# A nanobody against an enterobacterial SH3 domain-containing protein

The target was an SH3 domain-containing protein from Enterobacterales.

Target sequence: MKALIILLLSFSPMISHAEDYCSSVSDKADTERAIIPSSDSGYKVSGKGRAYFYSAPDEKCAIKNLFIIPGDLVNASADYNNYTYIMYFTKDGKDVEGWVKSNQLTPTGTGIGPSDNN

Starting nanobody, numbered sequentially along its chain: QVQLQESGGGLVQAGGSLRLSCAASGNLRNVLMMGWYRQAPGKEREFVAGIDKYGLPRYADSVKGRFTISRDNAKNTVYLQMNSLKPEDTAVYYCAVRKSSVLDYGYYEYYWGQGTQVTVSS

Predicted complex (target, then binder):
């Protein structure tokens, strides 16, 4: 069940404040990001350990228990503040998207678009 | 609430082309992706193409090289150009908008159009 019943009286300002913060970071990223061309969009998760998703490119905006692992292939569309916005597709056609720390990703040299051969 | 208005479906011969359009209106905050899904009779709805908020397109393997998704941000409209159509492309095509849920991280909210029929004859 949704946690918004966690008491509009007690937590409404804090819940609203947390949403406002990550939303404001996301809004700033939407204007200030560097676009990754689709032809360069191929990345893989590299290094060791889990690569966690963030709802906005900031340490305070981590998404609990949502991650990908080394070797996973993703497509990236933007960079901002040492985070990369990526989409990860499972074999089932389900997908997850969000910000991941840039240092946990390595380009594959592939992409999407007119030249989808790489 | 997001409202989606689809157009452009129809009957076409194999090898032909169609262009679908979907205009989105309403509460468009936190939109992560706009795209197209399709459902043939007796089958599950399947992803066809999507474009994320930063312009990255994505395609199902079955349509790569034949379909092109594009977006007009000023009009909040997404287009699907479908070329080299095959009988197996016959389906109801649904426009979709995916939004982030701020209350349930990792949960997405999908909004759907009414669907438009595409029929490709031999």
């Amino acid at each position: 069940m949704k946690a918004l019943i966690i008491l509009l009286l007690s937590f409404s300002p804090m819940i609203s404040h947390a949403e406002d913060y990550c939303s404001s970071v996301s809004d700033k990223a939407d204007t200030e990001r560097a676009i990754i061309p689709s032809s360069d969009s191929g990345y893989k998760v590299s290094g060791k350990g889990r690569a966690y998703f963030y709802s906005a490119p900031d340490e305070k905006c981590a998404i609990k228990n949502l991650f990908i692992i080394p070797g996973d292939l993703v497509n990236a569309s933007a960079d901002y503040n040492n985070y990369t916005y990526i989409m990860y597709f499972t074999k089932d056609g389900k997908d997850v998207e969000g910000w991941v720390k840039s240092n946990q990703l390595t380009p594959t040299g592939t992409g999407i678009g007119p030249s989808d051969n790489n | 609430q997001v409202q989606l208005q689809e157009s452009g479906g129809g009957l076409v011969q194999a090898g032909g082309s169609l262009r679908l359009s979907c205009a989105a209106s309403g509460n468009l905050r936190n939109v992560l992706m706009m795209g197209w899904y399709r459902q043939a009779p007796g089958k599950e709805r399947e992803f066809v193409a999507g474009i994320d908020k930063y312009g990255l397109p994505r395609y199902a393997d079955s349509v790569k090289g034949r379909f092109t998704i594009s977006r007009d941000n000023a009009k909040n409209t997404v287009y699907l150009q479908m070329n080299s159509l095959k009988p197996e492309d016959t389906a109801v095509y649904y426009c979709a908008v995916r939004k982030s849920s701020v209350l349930d991280y990792g949960y997405y909210e999908y909004y759907w159009g009414q669907g438009t029929q595409v029929t490709v004859s031999s």

All structures and binding outcomes described here were computed rather than measured.

## The CDR3 and CDR2 loops

The first variant, D104K+Y108W, scored below the starting design in the prediction. The binder's Tyr108 had rested against target Val96 and Glu97 and hydrogen-bonded to the Glu97 backbone. Tryptophan kept the packing but lost the bond, a plausible cost, and the binder shifted. Position 104 made no stable contact with either charge.

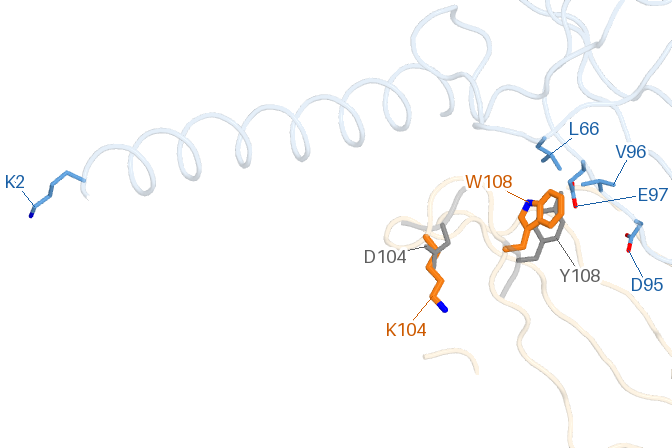
D104K+Y108W near target Val96 and Glu97, with old side chains gray, new ones orange and target residues blue. The close-ups each come from a single predicted structure, whose polar contacts are dashed; a bond that most other predictions lack is treated as absent in the text.

With D52N+L56F, predicted affinity increased, and this variant became the working design. In CDR2, Asn52 preserved the aspartate's hydrogen bond to target Ser77 and added contact with Met87. Leu56 had lain against target Ser38, Asn75 and Ser77; the larger Phe56 exchanged Ser77 for Ser41, Met87 and Ile112. As the binder repositioned, its Arg58 gained a salt bridge to target Asp95, while contacts from Phe47 to target Phe89 and from Tyr108 to target Val96 lapsed. Broader nonpolar packing and the new ion pair probably outweighed those losses.

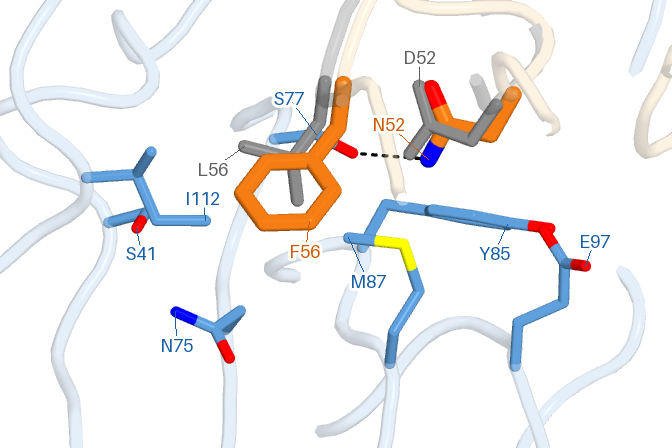
D52N+L56F with target Ser41, Asn75, Ser77, Met87 and Ile112.

V102I+Y108S came out behind the working design in the prediction. Isoleucine at binder position 102 only grazed target Glu19, as valine had. The short Ser108 lost the hydrogen bond to the backbone of target Glu97, and the binder's Arg98 lost its salt bridge to Asp95, suggesting a loosened CDR3.

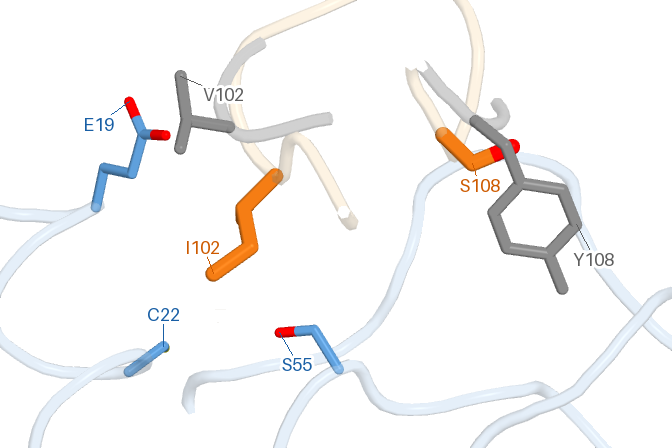
V102I+Y108S, with the old binder overlaid on the new pose, near target Glu19, Cys22 and Ser55.

Y54F+Y59T+Y105K was computed to be favorable, and all three replacements were carried forward. The binder's Tyr54 had occupied a pocket formed by target Asp30, Arg33, Ile35, Ser77, Ala78, Tyr85 and Trp99. Phenylalanine kept that packing but gave up the hydrogen bond to Asp30, so the hydroxyl appeared dispensable. Thr59 lost the tyrosine's faint contact with target Asn117 and Asn118, and Lys105 lost its predecessor's packing against target Ile63. Since contacts were only lost, they did not explain the gain.

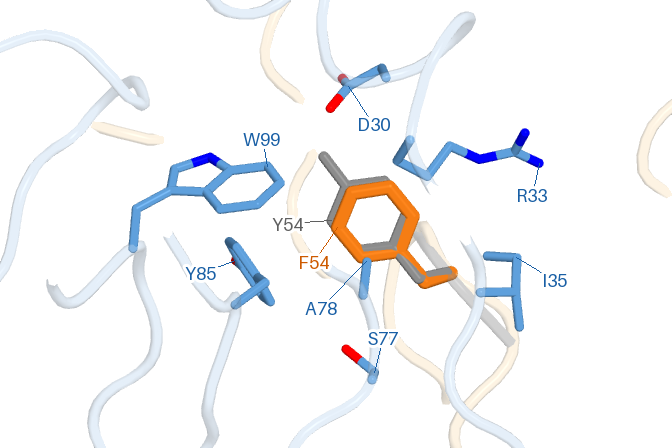
Y54F among target Asp30, Arg33, Ile35, Ser77, Ala78, Tyr85 and Trp99.

## The target's acidic side chains

Predicted affinity decreased sharply with R98D+V102P+Y107F. The binder's Arg98 had formed salt bridges with target Asp95 and Glu97; aspartate made neither and brought a negative charge toward an acidic surface. This was the likeliest cause, since Pro102 still just brushed target Glu19 and position 107 had no lasting contact before or after.

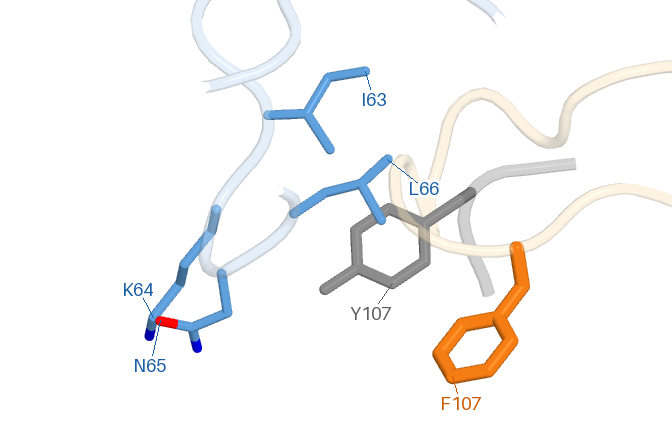
Y107F beside target Ile63, Lys64, Asn65 and Leu66.

L32Y+K53D also scored far below the working design in the prediction. The variant could not be placed reliably on the target, so only the old contacts offered clues. The binder's Lys53 had paired with target Asp30 and leaned on Tyr85, and an aspartate there would be expected to repel Asp30. In CDR1, a bulky tyrosine may also have fitted poorly where Leu32 had met target Glu97.

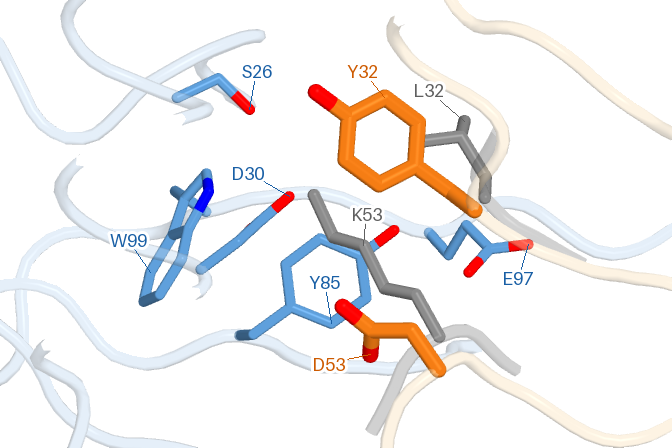
L32Y+K53D, overlaid on the earlier design's pose, near target Asp30, Tyr85 and Glu97.

R98Y+L103H+Y108M was computed to be strongly unfavorable. In the binder, Tyr98 lay against target Val96 and Glu97 without the arginine's salt bridges, and Met108 traded the bond to the Glu97 backbone for contact with Leu66. His103 hydrogen-bonded to target Glu19, which leucine had only skimmed. The binder moved, gaining contacts at Tyr37, Phe47 and Phe56, but Phe54 slipped away from target Ile35 and Ser77, and Phe56 from Asn75. The new contacts apparently could not make up for lost charge pairing and a disturbed CDR2.

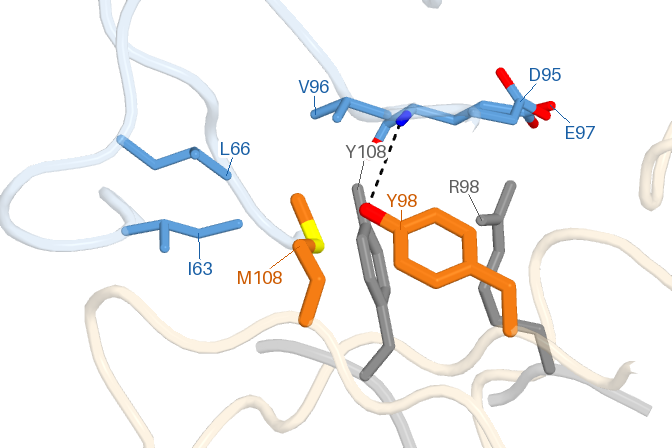
R98Y+Y108M with target Leu66, Asp95, Val96 and Glu97.

R98K+V102Y left predicted affinity essentially unchanged, and the working design was retained. In a shifted pose, the binder's Lys98 kept the salt bridge to target Glu97 but not to Asp95, while Tyr102 made fuller contact with target Glu19 than valine had. The effects may have offset each other, though comparison with aspartate and tyrosine at 98 suggested that positive charge mattered most there.

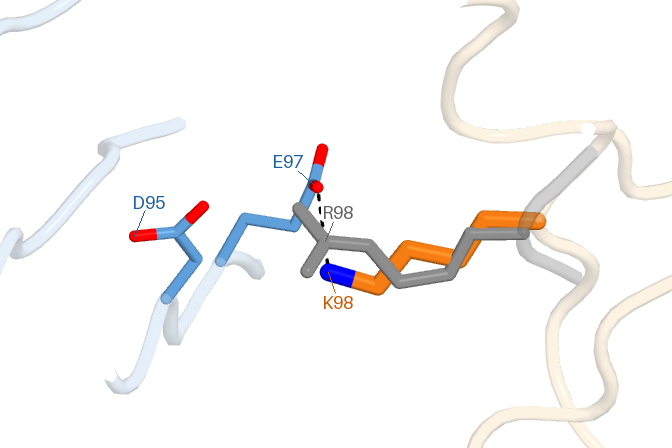
R98K opposite target Asp95 and Glu97.

## The pocket at Tyr85 and its surroundings

R29K+F54L+Y107V came out far behind in the prediction, and its modelled placement was too uncertain for contacts to be read. The binder's Arg29 had formed a salt bridge with target Asp27, and Phe54 had filled the pocket by target Tyr85 and Trp99, whereas Tyr107 had no stable partner. Lysine preserved the charge at 29, so the missing ring at 54 was the stronger suspect, though it was not tested alone.

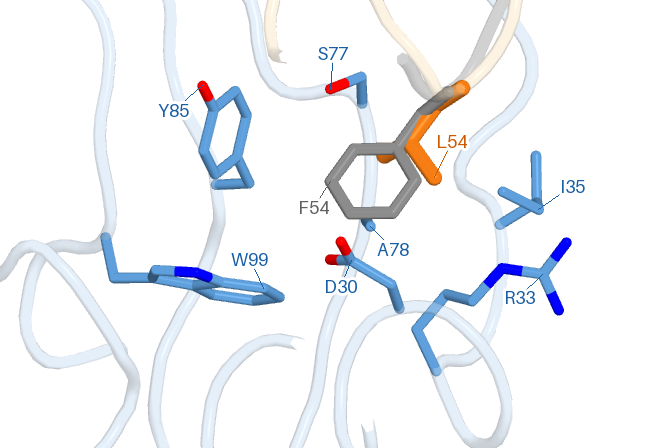
F54L, overlaid on the earlier design's pose, among target Asp30, Ile35, Tyr85 and Trp99.

L32N+V102M scored above the working design in the prediction and took its place. The binder's Leu32 had pressed against target Glu97, whereas Asn32 only lightly touched Glu97 and Tyr85; a small, neutral polar group may suit that charged edge better. Met102 lost valine's marginal contact with target Glu19. The binder resettled so that its Leu103 met target Ile63 and Leu66, although its Asp104 drew near the similarly charged Glu19. The new nonpolar contact may have helped, but neither replacement could be credited individually.

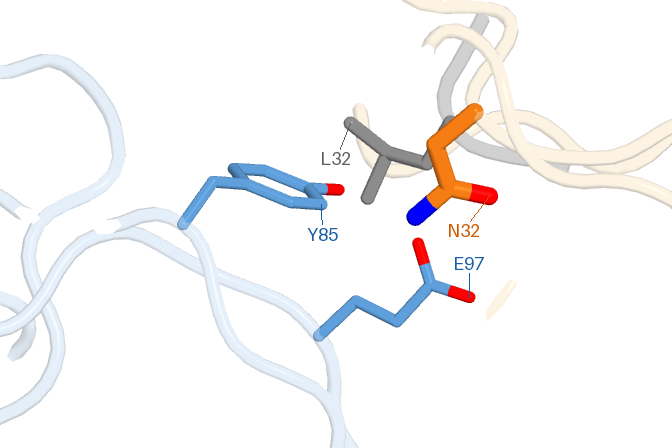
L32N next to target Tyr85 and Glu97.

F54L+F56L produced a large decrease in predicted affinity. The binder's Leu54 still reached target Arg33, Ser77 and Tyr85, but no longer Asp30, Ile35, Ala78 or Trp99. Leu56 kept only target Ser38 and Asn75, losing Ser41, Ser77, Met87 and Ile112. Binder Asn52 and Tyr108 picked up contacts with target Glu97 and Val96, respectively, without rescuing the result. Hydrophobicity alone seemed insufficient: leucine lacks the reach and flat face of an aromatic ring.

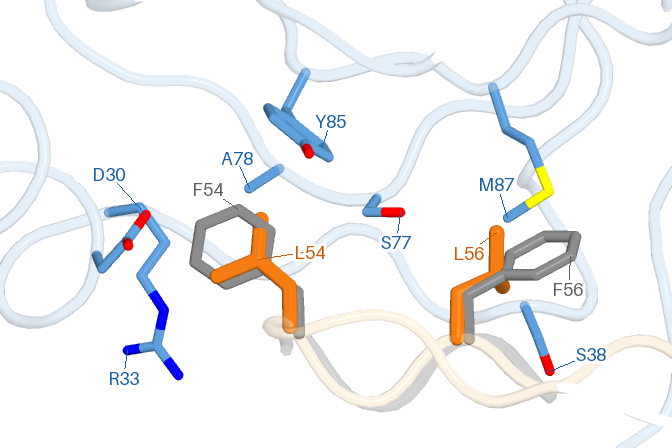
F54L+F56L with target Arg33, Ser38, Ser77, Tyr85 and Met87.

F54S+F56Q+L103W was computed to be highly unfavorable as well, and no dependable binding geometry emerged. Both CDR2 rings gave way to polar side chains, presumably leaving the pocket and the neighboring surface at target Met87 and Ile112 poorly covered. Any effect of tryptophan, where the binder's Leu103 had met target Ile63 and Leu66, could not be separated out.

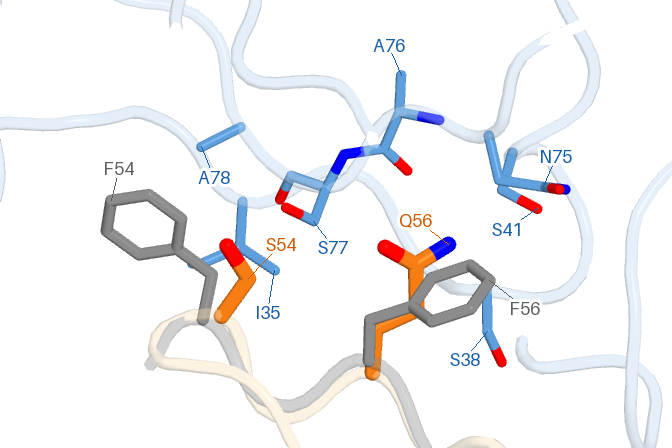
F54S+F56Q, overlaid on the earlier design's pose, near target Ile35, Ser38, Asn75 and Ser77.

## The margins of the interface

In the prediction, T59Y+S100T fell behind the working design. Binder position 59 had no stable contact with either residue, and Thr100 just reached target Ser55, where serine had made no lasting contact. The pose changed: the binder's Met102 settled against Ser55, its Asp104 left target Glu19, and its Leu103 parted from Ile63 and Leu66. That lost packing may have contributed, but the replaced residues' own contacts explained little.

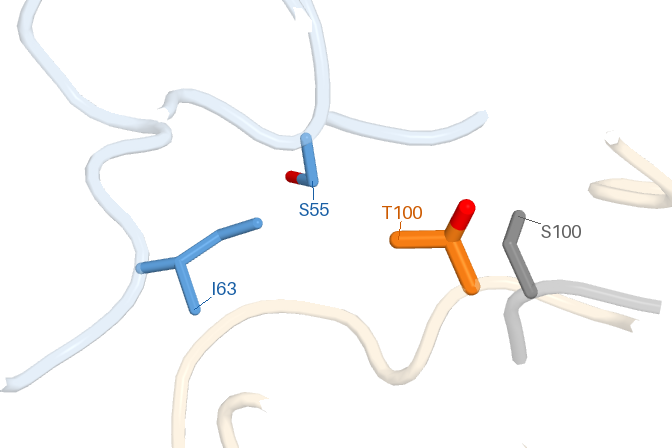
S100T near target Ser55 and Ile63.

Predicted affinity decreased greatly with N32E+P57H+R58N. The binder's Arg58 had stretched across target Met87 and Phe89 to pair with Asp95; the short, neutral Asn58 lost all of this and touched Pro114 instead. Glu32 gained a hydrogen bond to target Tyr85 but placed its negative charge close to Glu97. His57 merely swapped proline's slight contact with target Ile112 for one with Asp116, and the binder's Tyr108 regained target Val96. Both the lost salt bridge and the added repulsion probably hurt.

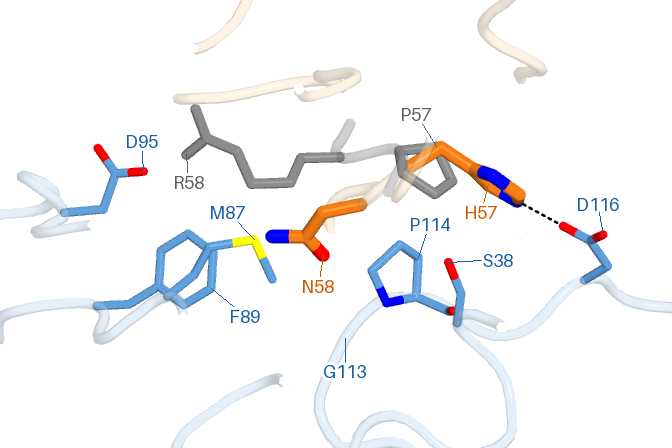
P57H+R58N with target Met87, Phe89, Asp95, Pro114 and Asp116.

L103N+Y107P scored about level with the working design in the prediction and was not adopted. The binder's Asn103 gave up leucine's packing on target Ile63 and Leu66 and hydrogen-bonded to Glu19, while the formerly unengaged position 107 now grazed Ile63 and Leu66. Binder Met102 met target Glu19 and Cys22, Arg98 added packing against Glu97, and Asp104 moved away from Glu19. CDR3 thus seemed to have alternative arrangements of similar value.

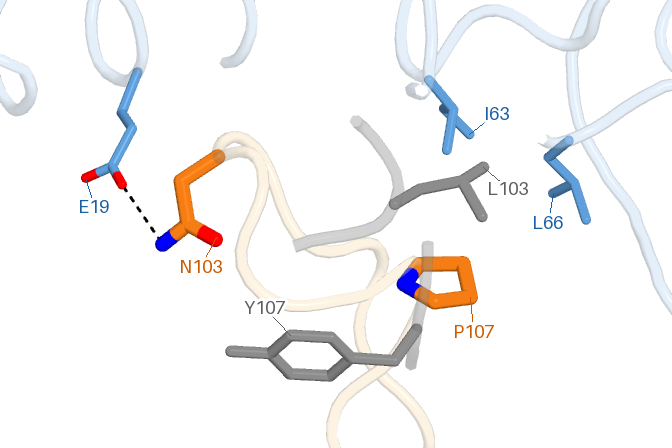
L103N+Y107P, with the old binder overlaid on the new pose, near target Glu19, Ile63 and Leu66.

N32R+T59Y was computed to be very unfavorable. The binder's Arg32 formed no salt bridge, making only glancing contact with target Ser55 in addition to asparagine's light contacts with Tyr85 and Glu97. Tyr59, unlike threonine, brushed target Asn118, and the binder's Asp104 withdrew from target Glu19. These small changes did not account for so large a loss.

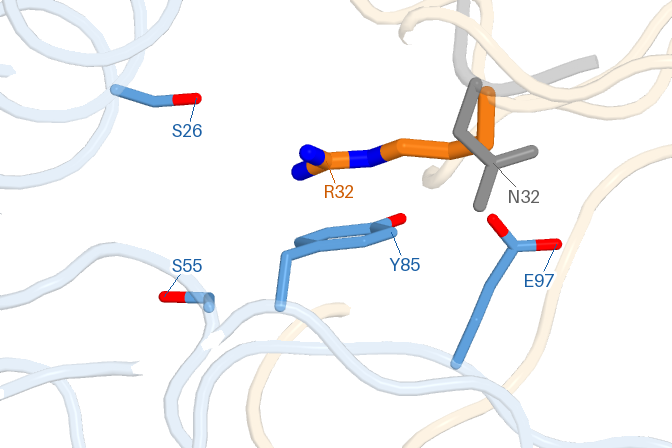
N32R beside target Ser26, Ser55, Tyr85 and Glu97.

## The interface as a whole

The best design combined L32N+D52N+Y54F+L56F+Y59T+V102M+Y105K. It scored far above the starting nanobody in the prediction, and its interface was modelled with confidence.

Final sequence: QVQLQESGGGLVQAGGSLRLSCAASGNLRNVNMMGWYRQAPGKEREFVAGINKFGFPRTADSVKGRFTISRDNAKNTVYLQMNSLKPEDTAVYYCAVRKSSMLDKGYYEYYWGQGTQVTVSS

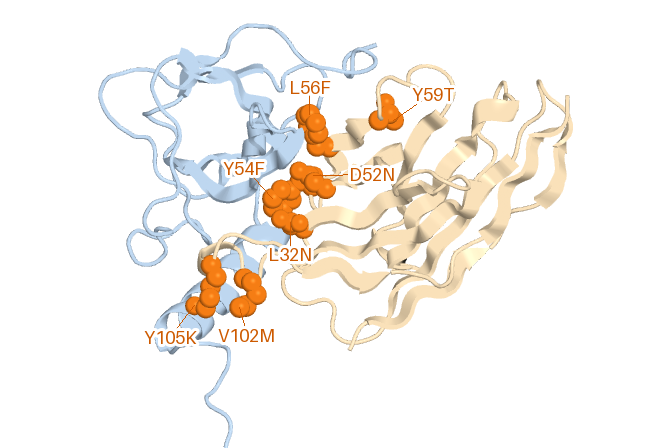
The final complex, with the target pale blue, the binder pale orange and side chains that differ from the start as orange spheres.

The predictions favored two aromatic anchors in the binder's CDR2: Phe54 in the pocket lined by target Ile35, Tyr85 and Trp99, and Phe56 over target Met87 and Ile112. Beside them, Asn52 hydrogen-bonded to target Ser77. Around this core they favored positive charges facing the target's acids, with binder Arg29 at Asp27, Lys53 at Asp30, Arg58 at Asp95, and Arg98 at Asp95 and Glu97. Lysine appeared tolerable at 98. Tyrosine was preferred at binder position 108, where it bonded to the target's Glu97 backbone, while 102 and 103 allowed more variety.

In the predictions, the things to avoid were smaller or polar replacements for the two rings, neutralizing or reversing the charges at 53, 58 and 98, and bulky or charged residues in place of Asn32. Variants restoring tyrosine at 59 also fell behind. Because replacements always came in combination, each of these preferences remained an inference.